Researcher: The target is the archaeal 30S ribosomal protein S24e.

Target sequence: MNIKILEEVESKLLGIKRLVLEVDHANSATPKREDIKNHIVKKYSVESNLVAVRNIFTNFGMNTSKVIVNIYNNEKDLKFLEPPKGKKVEAKKAA

Starting minibinder: SNPPNDPEVIDEDIYLVYKKLKYYIKDKGVSKKKTKKVIKKLKKKIKKVMKKAKKLSTAEFIMKLDKILEDVIKEVDKN

Predicted structure:
């Protein structure tokens, strides 16, 4: 599994570092969130409880996936701000 | 190529902005009337950026949301 950082941006007001990754899994199954998280933990020298693997989009017929990751400033923010697992979020309902 | 933002990611990022603002408002203790006004302002600004959200990268979209949050927070702090 080879991971390339496509985009990296920091939003101070949102309190996140946003990463967009390209993961080449060379005919393997779609990468697991834990494996991606462990890679980011090692690369950025951050605690695992600050890293949220938000979305994994696998290209149809390709060996690559696009991955959205947020690195938070603290665990409290991550737990408060990350969307509930297993539920779709509708922006219009957040108001 | 870098495809446009996925609708799910867009919705999740907007959700994050609303939660961040609501938490900030609660921390400041501003009135319900002002809270309503500030939320309405946020909705208006988000509606405007949504017209081009599909054409932005996630990095560009995040930075647009950062700017919107900055503008709205200034409104909270103004009074």
């Amino acid at each position: 599994m080879n991971i390339k950082i496509l985009e990296e941006v920091e939003s101070k007001l949102l309190g996140i570092k946003r990463l967009v990754l390209e993961v080449d899994h060379a005919n393997s199954a779609t990468p697991k969130r834990e494996d991606i998280k462990n890679h980011i933990v090692k690369k950025y020298s951050v605690e695992s409880n600050l890293v949220a693997v938000r979305n994994i989009f696998t290209n149809f017929g390709m060996n690559t996936s696009k991955v959205i990751v947020n690195i938070y400033n603290n665990e409290k923010d991550l737990k408060f701000l990350e969307p509930p697992k297993g539920k779709k979020v509708e922006a219009k309902k957040a108001a | 190529s870098n495809p446009p933002n996925d609708p799910e990611v867009i919705d999740e990022d907007i959700y994050l902005v609303y939660k961040k603002l609501k938490y900030y408002i609660k921390d400041k203790g501003v009135s319900k009337k002002k809270t309503k006004k500030v939320i309405k302002k946020l909705k208006k600004k988000i509606k405007k950026v949504m017209k081009k959200a599909k054409k932005l990268s996630t990095a560009e979209f995040i930075m647009k949301l950062d700017k919107i949050l900055e503008d709205v927070i200034k409104e909270v702090d103004k009074n």

Modeller: All the structures and binding outcomes here are computed predictions, not measurements.

Researcher: The first trial is V9->D + I62->F. Binder V9 rests on target N55 and F57, and binder I62 on target V9, L14 and R18. What happens?

Modeller: The pair is predicted to be beneficial and becomes the parent sequence. D9, in the first helix, forms a salt bridge with target K66 and touches I68. F62, in the third helix, adds target S11 and I16 to the old contacts. Charge pairing and broader coverage by the ring could both contribute.

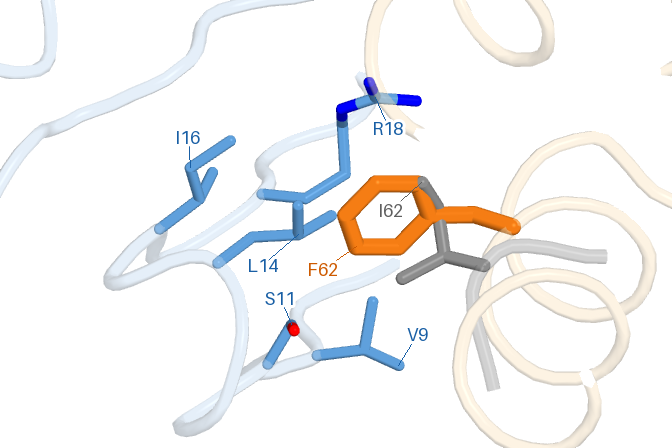
I62->F beside target V9, S11, L14, I16 and R18, with the old side chain gray, the new one orange and target residues blue. These views use one predicted model apiece and draw its polar contacts as dashes; the text counts only contacts that most of the models share.

Researcher: What about K19->E + Y23->F? Both first-helix residues lie against target F80, and K19 hydrogen-bonds to its backbone.

Modeller: That scores far below the parent sequence, and the pose shifts. E19 still touches F80, while F23 only grazes target K76. Glutamate cannot donate lysine's hydrogen bond, which may be part of the cost.

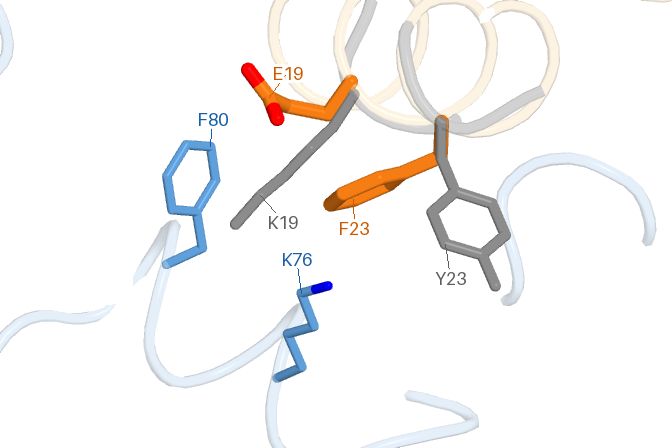
K19->E + Y23->F near target K76 and F80, with the old binder overlaid on the new pose.

Researcher: And D13->E + A59->W? D13 forms salt bridges with target R18 and R54. A59, in the third helix, sits against target E7 and V9, its backbone hydrogen-bonded to E7.

Modeller: The predicted effect is strongly negative, and no reliable pose emerges. Tryptophan may be too large for alanine's place, but there are no contacts to confirm that.

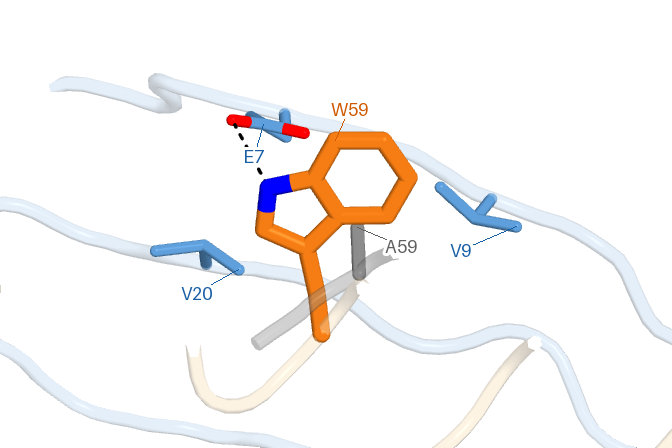
A59->W with target E7, V9 and V20.

Researcher: Next is D11->E + Y15->F, in the first helix. D11 only brushes target V89 and A91, while Y15 lies on target P83 and V89.

Modeller: This variant is inferior by the score. E11 has no lasting contact, and F15 keeps only P83. The binder's contacts with target A94 and A95 also thin out, so tyrosine may help hold the target's C-terminal stretch.

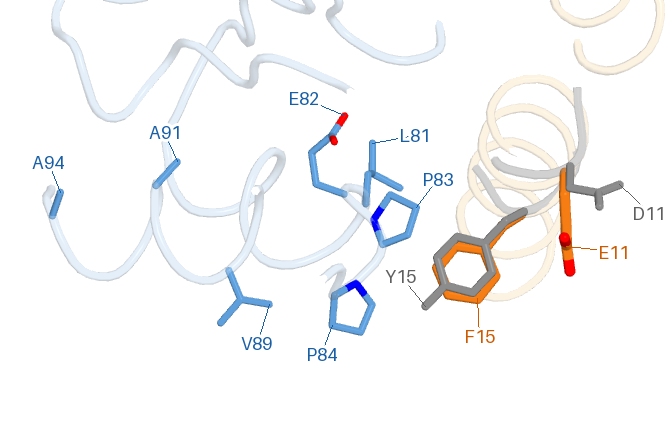
D11->E + Y15->F near target P83, V89 and A91.

Researcher: How does E12->R + A59->R fare? E12 forms a salt bridge with target R54 and touches P83 and V89. A59 sits against target E7 and V9.

Modeller: It scores far below the parent sequence, in a shifted pose. R12 pairs with target E82 but lies close to R54, where repulsion probably replaces attraction. R59 touches target V9 and hydrogen-bonds to the backbone of target E8, giving up E7.

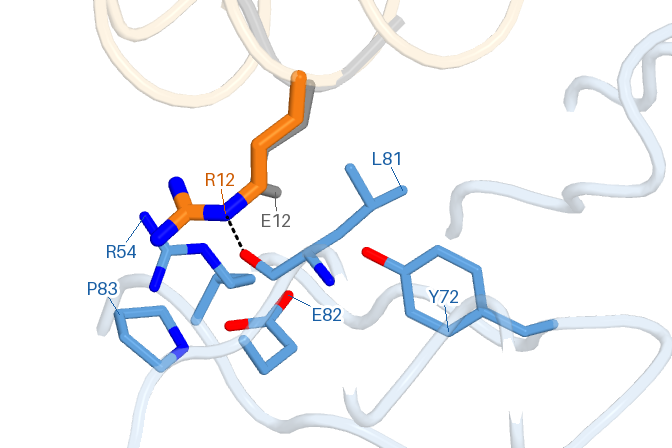
E12->R near target R54, L81 and E82, with the old binder overlaid on the new pose.

Researcher: Take S57->K + A59->K. S57, in the loop before the third helix, hydrogen-bonds to target E7, as does the backbone of A59.

Modeller: The predicted effect is negative. K59 keeps alanine's contacts, but K57 hardly reaches E7. Neither lysine forms a salt bridge with that glutamate, so the short serine's hydrogen bond seems to be lost for little return.

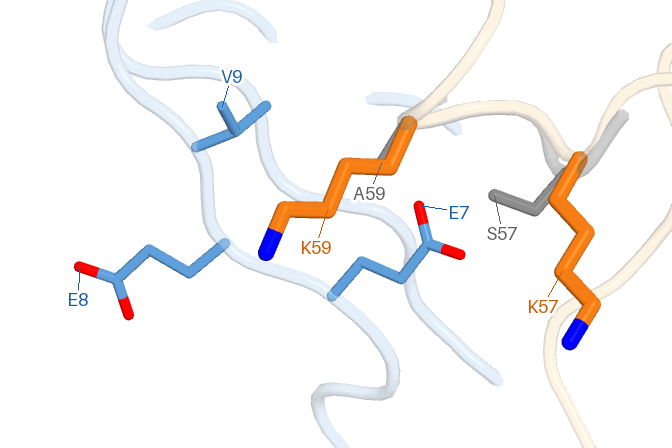
S57->K + A59->K beside target E7, E8 and V9.

Researcher: What of Y15->Q + S57->Q? Y15 covers target P83 and V89, and S57 bonds to target E7.

Modeller: The pair is predicted to be deleterious. Q15 makes no consistent contact, Q57 only skims E7, and contacts with target A91, A94 and A95 drop away. Glutamine probably cannot replace a flat ring against proline and valine.

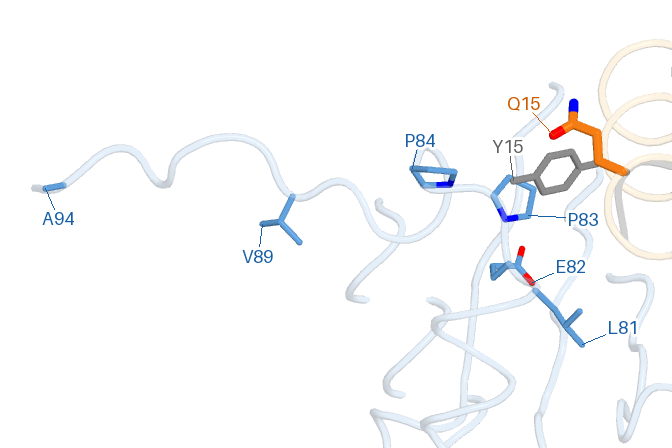
Y15->Q near target P83, V89 and A94.

Researcher: Now N5->Q + T58->I. N5, in the N-terminal loop, grazes target K66. T58, at the start of the third helix, touches target V20 and I68 and hydrogen-bonds to K66.

Modeller: This is far inferior by the score. Q5 has no stable contact, and I58 moves onto target R18. Binder P3 and P4 lose their hold on target L6 and K66, perhaps because extra bulk at 58 disturbs the neighbouring loop.

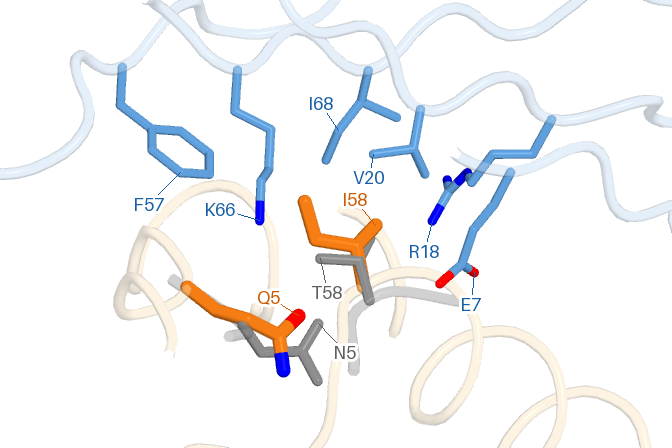
N5->Q + T58->I near target R18, V20, K66 and I68.

Researcher: And E12->D + K19->I? E12 pairs with target R54 and touches P83 and V89. K19 bonds to the backbone of target F80.

Modeller: The variant scores below the parent sequence, and the pose moves. D12 pairs with target R54 and K88 but leaves P83 and V89. I19 touches F80 without the hydrogen bond. Keeping the charge at 12 may not suffice without glutamate's reach.

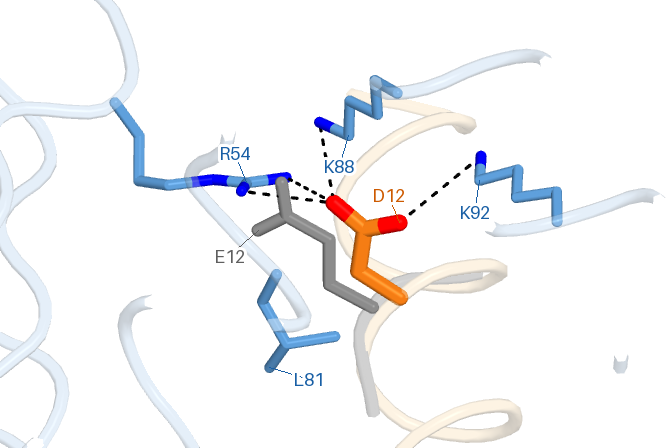
E12->D near target R54, L81 and K88, with the old binder overlaid on the new pose.

Researcher: What does D9->E + D11->L do? D9 pairs with target K66 and touches I68, while D11 just brushes target V89 and A91.

Modeller: Its predicted effect is negative. E9 lies on target F57 and I68 without the salt bridge, and L11 scarcely meets V89. Aspartate's shorter side chain may place the charge better among these neighbours.

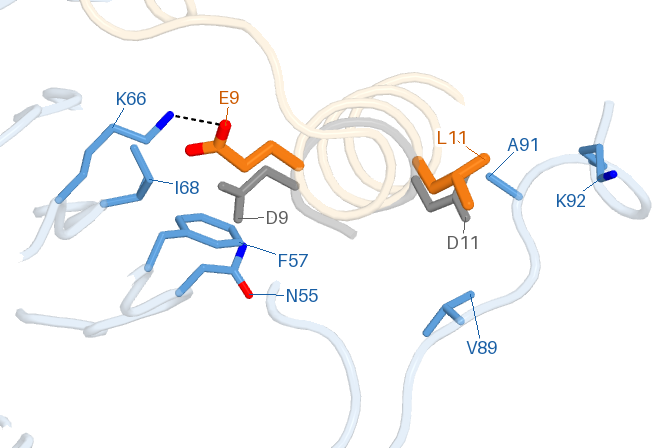
D9->E + D11->L near target F57, K66, I68 and V89.

Researcher: Consider D9->V + F62->L. D9 pairs with target K66, and F62 spans target V9, S11, L14, I16 and R18.

Modeller: That is inferior by the score. Binder V9 returns to target N55 and F57, and L62 reaches only target I16 and R18. The lost charge and the smaller hydrophobic footprint are both plausible causes.

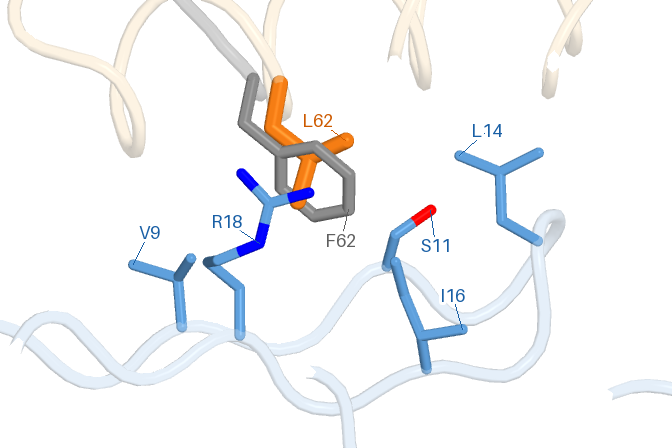
F62->L beside target V9, S11, L14, I16 and R18.

Researcher: How about P4->K + D13->S? The backbone of P4 hydrogen-bonds to target K66, and D13 pairs with target R18 and R54.

Modeller: The combination is predicted to be deleterious. K4 preserves the backbone bond, but S13 trades two salt bridges for a hydrogen bond to R18. A neutral side chain probably suits these two arginines less than an acid does.

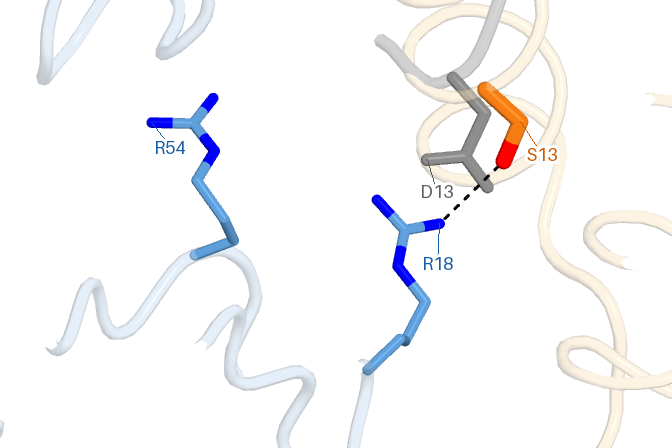
D13->S with target R18 and R54.

Researcher: Next, D6->N + E8->R. Both touch target F57. D6, in the loop, pairs with target K66, and E8, in the first helix, hydrogen-bonds to target N55.

Modeller: The predicted effect is strongly negative. N6 moves to target L6, V20 and E7, R8 only grazes target I68, and binder P3 and P4 lose their contacts. Removing two acids near a target lysine may unseat this end of the binder.

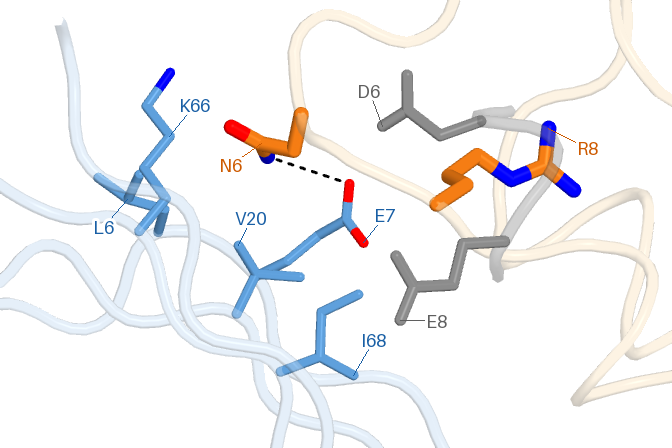
D6->N + E8->R near target L6, E7, V20, K66 and I68, with the old binder overlaid on the new pose.

Researcher: And E8->P + Y18->L? E8 meets target N55 and F57, while Y18, further along the first helix, lies against target A94 and A95.

Modeller: It scores far below the parent sequence. Neither new residue keeps a steady contact, and binder P3 and P4 let go again. Proline cannot offer glutamate's side-chain hydrogen bond, and leucine may be too short to reach the target's tail.

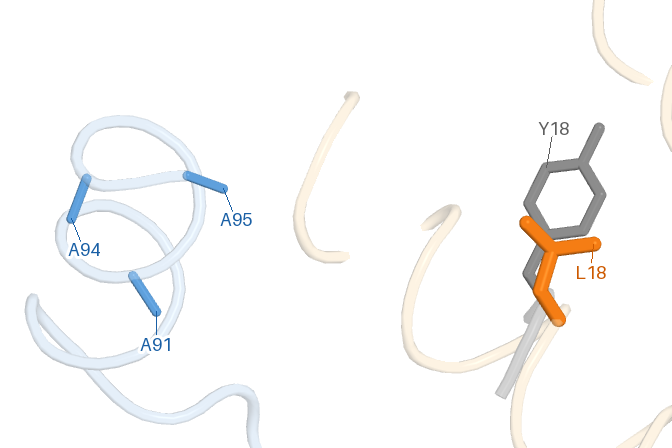
Y18->L near target A91, A94 and A95.

Researcher: What about E12->T + F62->S? E12 pairs with target R54, and F62 covers the patch around target V9, L14 and I16.

Modeller: That pair is predicted to be strongly deleterious. T12 touches target R54 and P83 without a salt bridge, and S62 just hydrogen-bonds to target R18. Losing both a charge pair and the hydrophobic cover likely explains the drop.

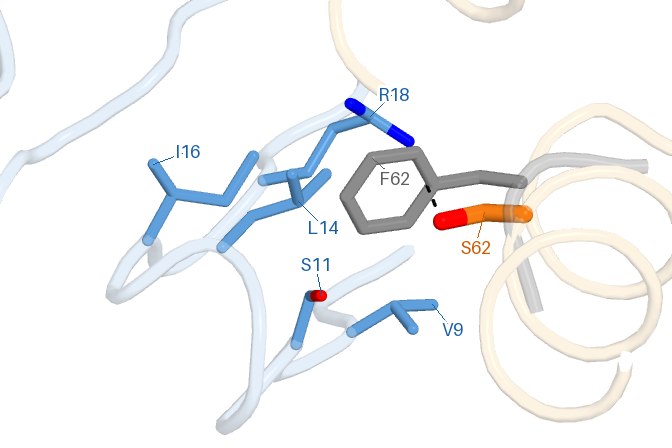
F62->S beside target V9, S11, L14, I16 and R18.

Researcher: Now K20->Q + T58->A. K20, in the first helix, rests on target L14. T58 touches target V20 and I68 and bonds to K66.

Modeller: This is superior by the score and becomes the parent sequence. Q20 stays on L14, and A58 keeps only I68. Binder D9 and E12 gain hydrogen bonds to target N55, although E8 loses its own. A smaller residue at 58 may let the helices settle, but either mutation could be responsible.

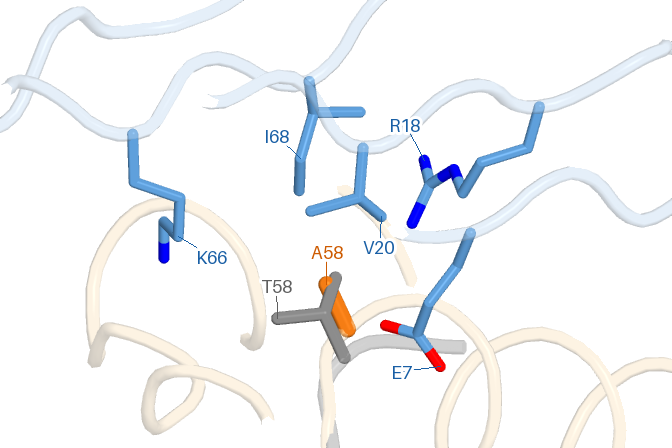
T58->A near target V20, K66 and I68.

Researcher: How does S57->L + D66->H do? S57 hydrogen-bonds to target E7, and D66, in the third helix, to target S11.

Modeller: It is far inferior by the score, with no dependable pose. Two short hydrogen-bonding side chains give way to larger ones, which may not fit, though no contacts are available to check.

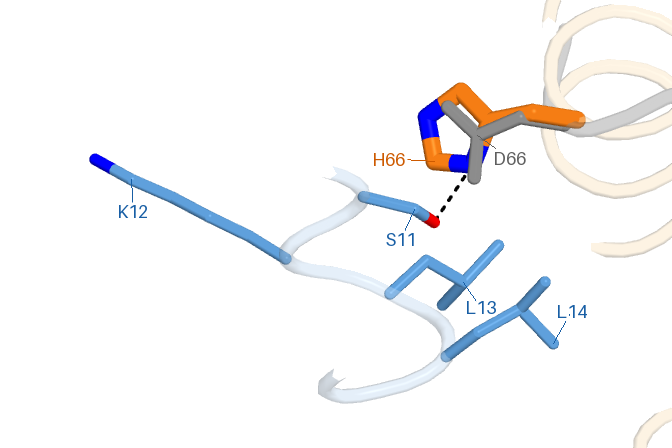
D66->H near target S11, K12, L13 and L14.

Researcher: And D13->E + A58->W? D13 pairs with target R18 and R54, and A58 touches target I68.

Modeller: The predicted effect is negative. E13 retains both salt bridges, and W58 lies on target F57 and I68. Binder P3 and D6 lose contacts, however, suggesting that the large ring displaces the N-terminal loop.

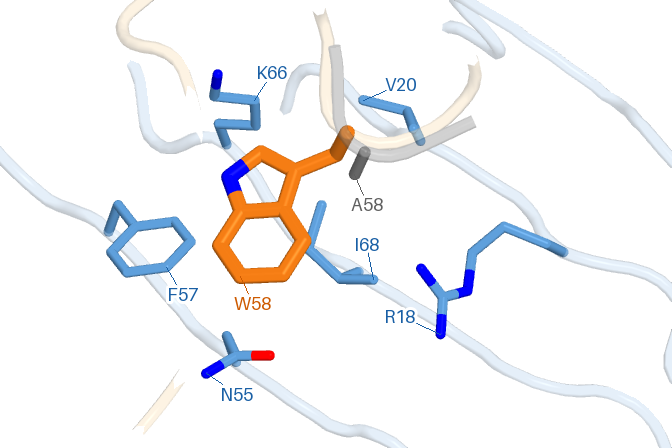
A58->W near target F57, K66 and I68.

Researcher: What happens with N5->I + L16->M? N5 brushes target K66 and I68, while L16, in the first helix, sits against target L14, I16 and L81.

Modeller: It scores above the parent sequence and replaces it. I5 has no steady contact, and M16 keeps leucine's partners. Binder A58 gains target V20 and F62 regains target V9, while D9 loses its salt bridge to target K66. Flexible methionine may fit more comfortably, but the contacts do not clearly explain the gain.

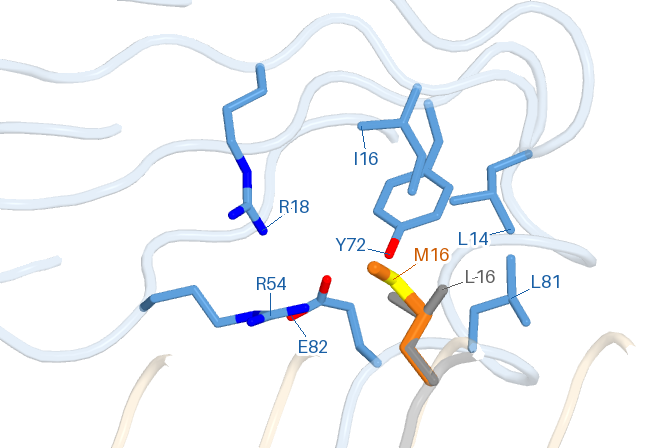
L16->M beside target L14, I16 and L81.

Researcher: Which design is best overall?

Modeller: The one carrying N5->I + V9->D + L16->M + K20->Q + T58->A + I62->F. It scores far above the start, and its interface is predicted with confidence.

Final sequence: SNPPIDPEDIDEDIYMVYKQLKYYIKDKGVSKKKTKKVIKKLKKKIKKVMKKAKKLSAAEFFMKLDKILEDVIKEVDKN

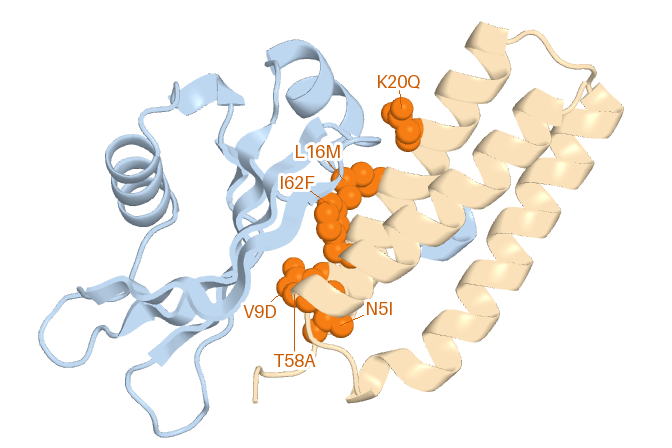
The final complex, with the target pale blue, the binder pale orange and side chains that differ from the start as orange spheres.

Researcher: So what does this target want from a binder?

Modeller: Mutations came in pairs, so each position's role is an inference. The predictions favor acids facing the target's basic residues: E12 and D13 toward target R54 and R18, and D6 toward target K66. Nearby, binder E8 lies on target F57 and D9 bonds to target N55.

They also favor broad hydrophobic cover, with F62 and M16 over the patch around target V9, L14, I16 and L81. Binder Y15 and Y18 hold the target's C-terminal stretch, while K19 and Y23 meet target F80. Close to the target's strands, short side chains are preferred: S57 and D66 for hydrogen bonds, and alanine at 58 and 59.

The predictions argue against bulk at binder positions 57 to 59, shrinking the aromatic residues, removing or reversing the interface acids, and changes that pull the N-terminal loop away from target L6 and K66.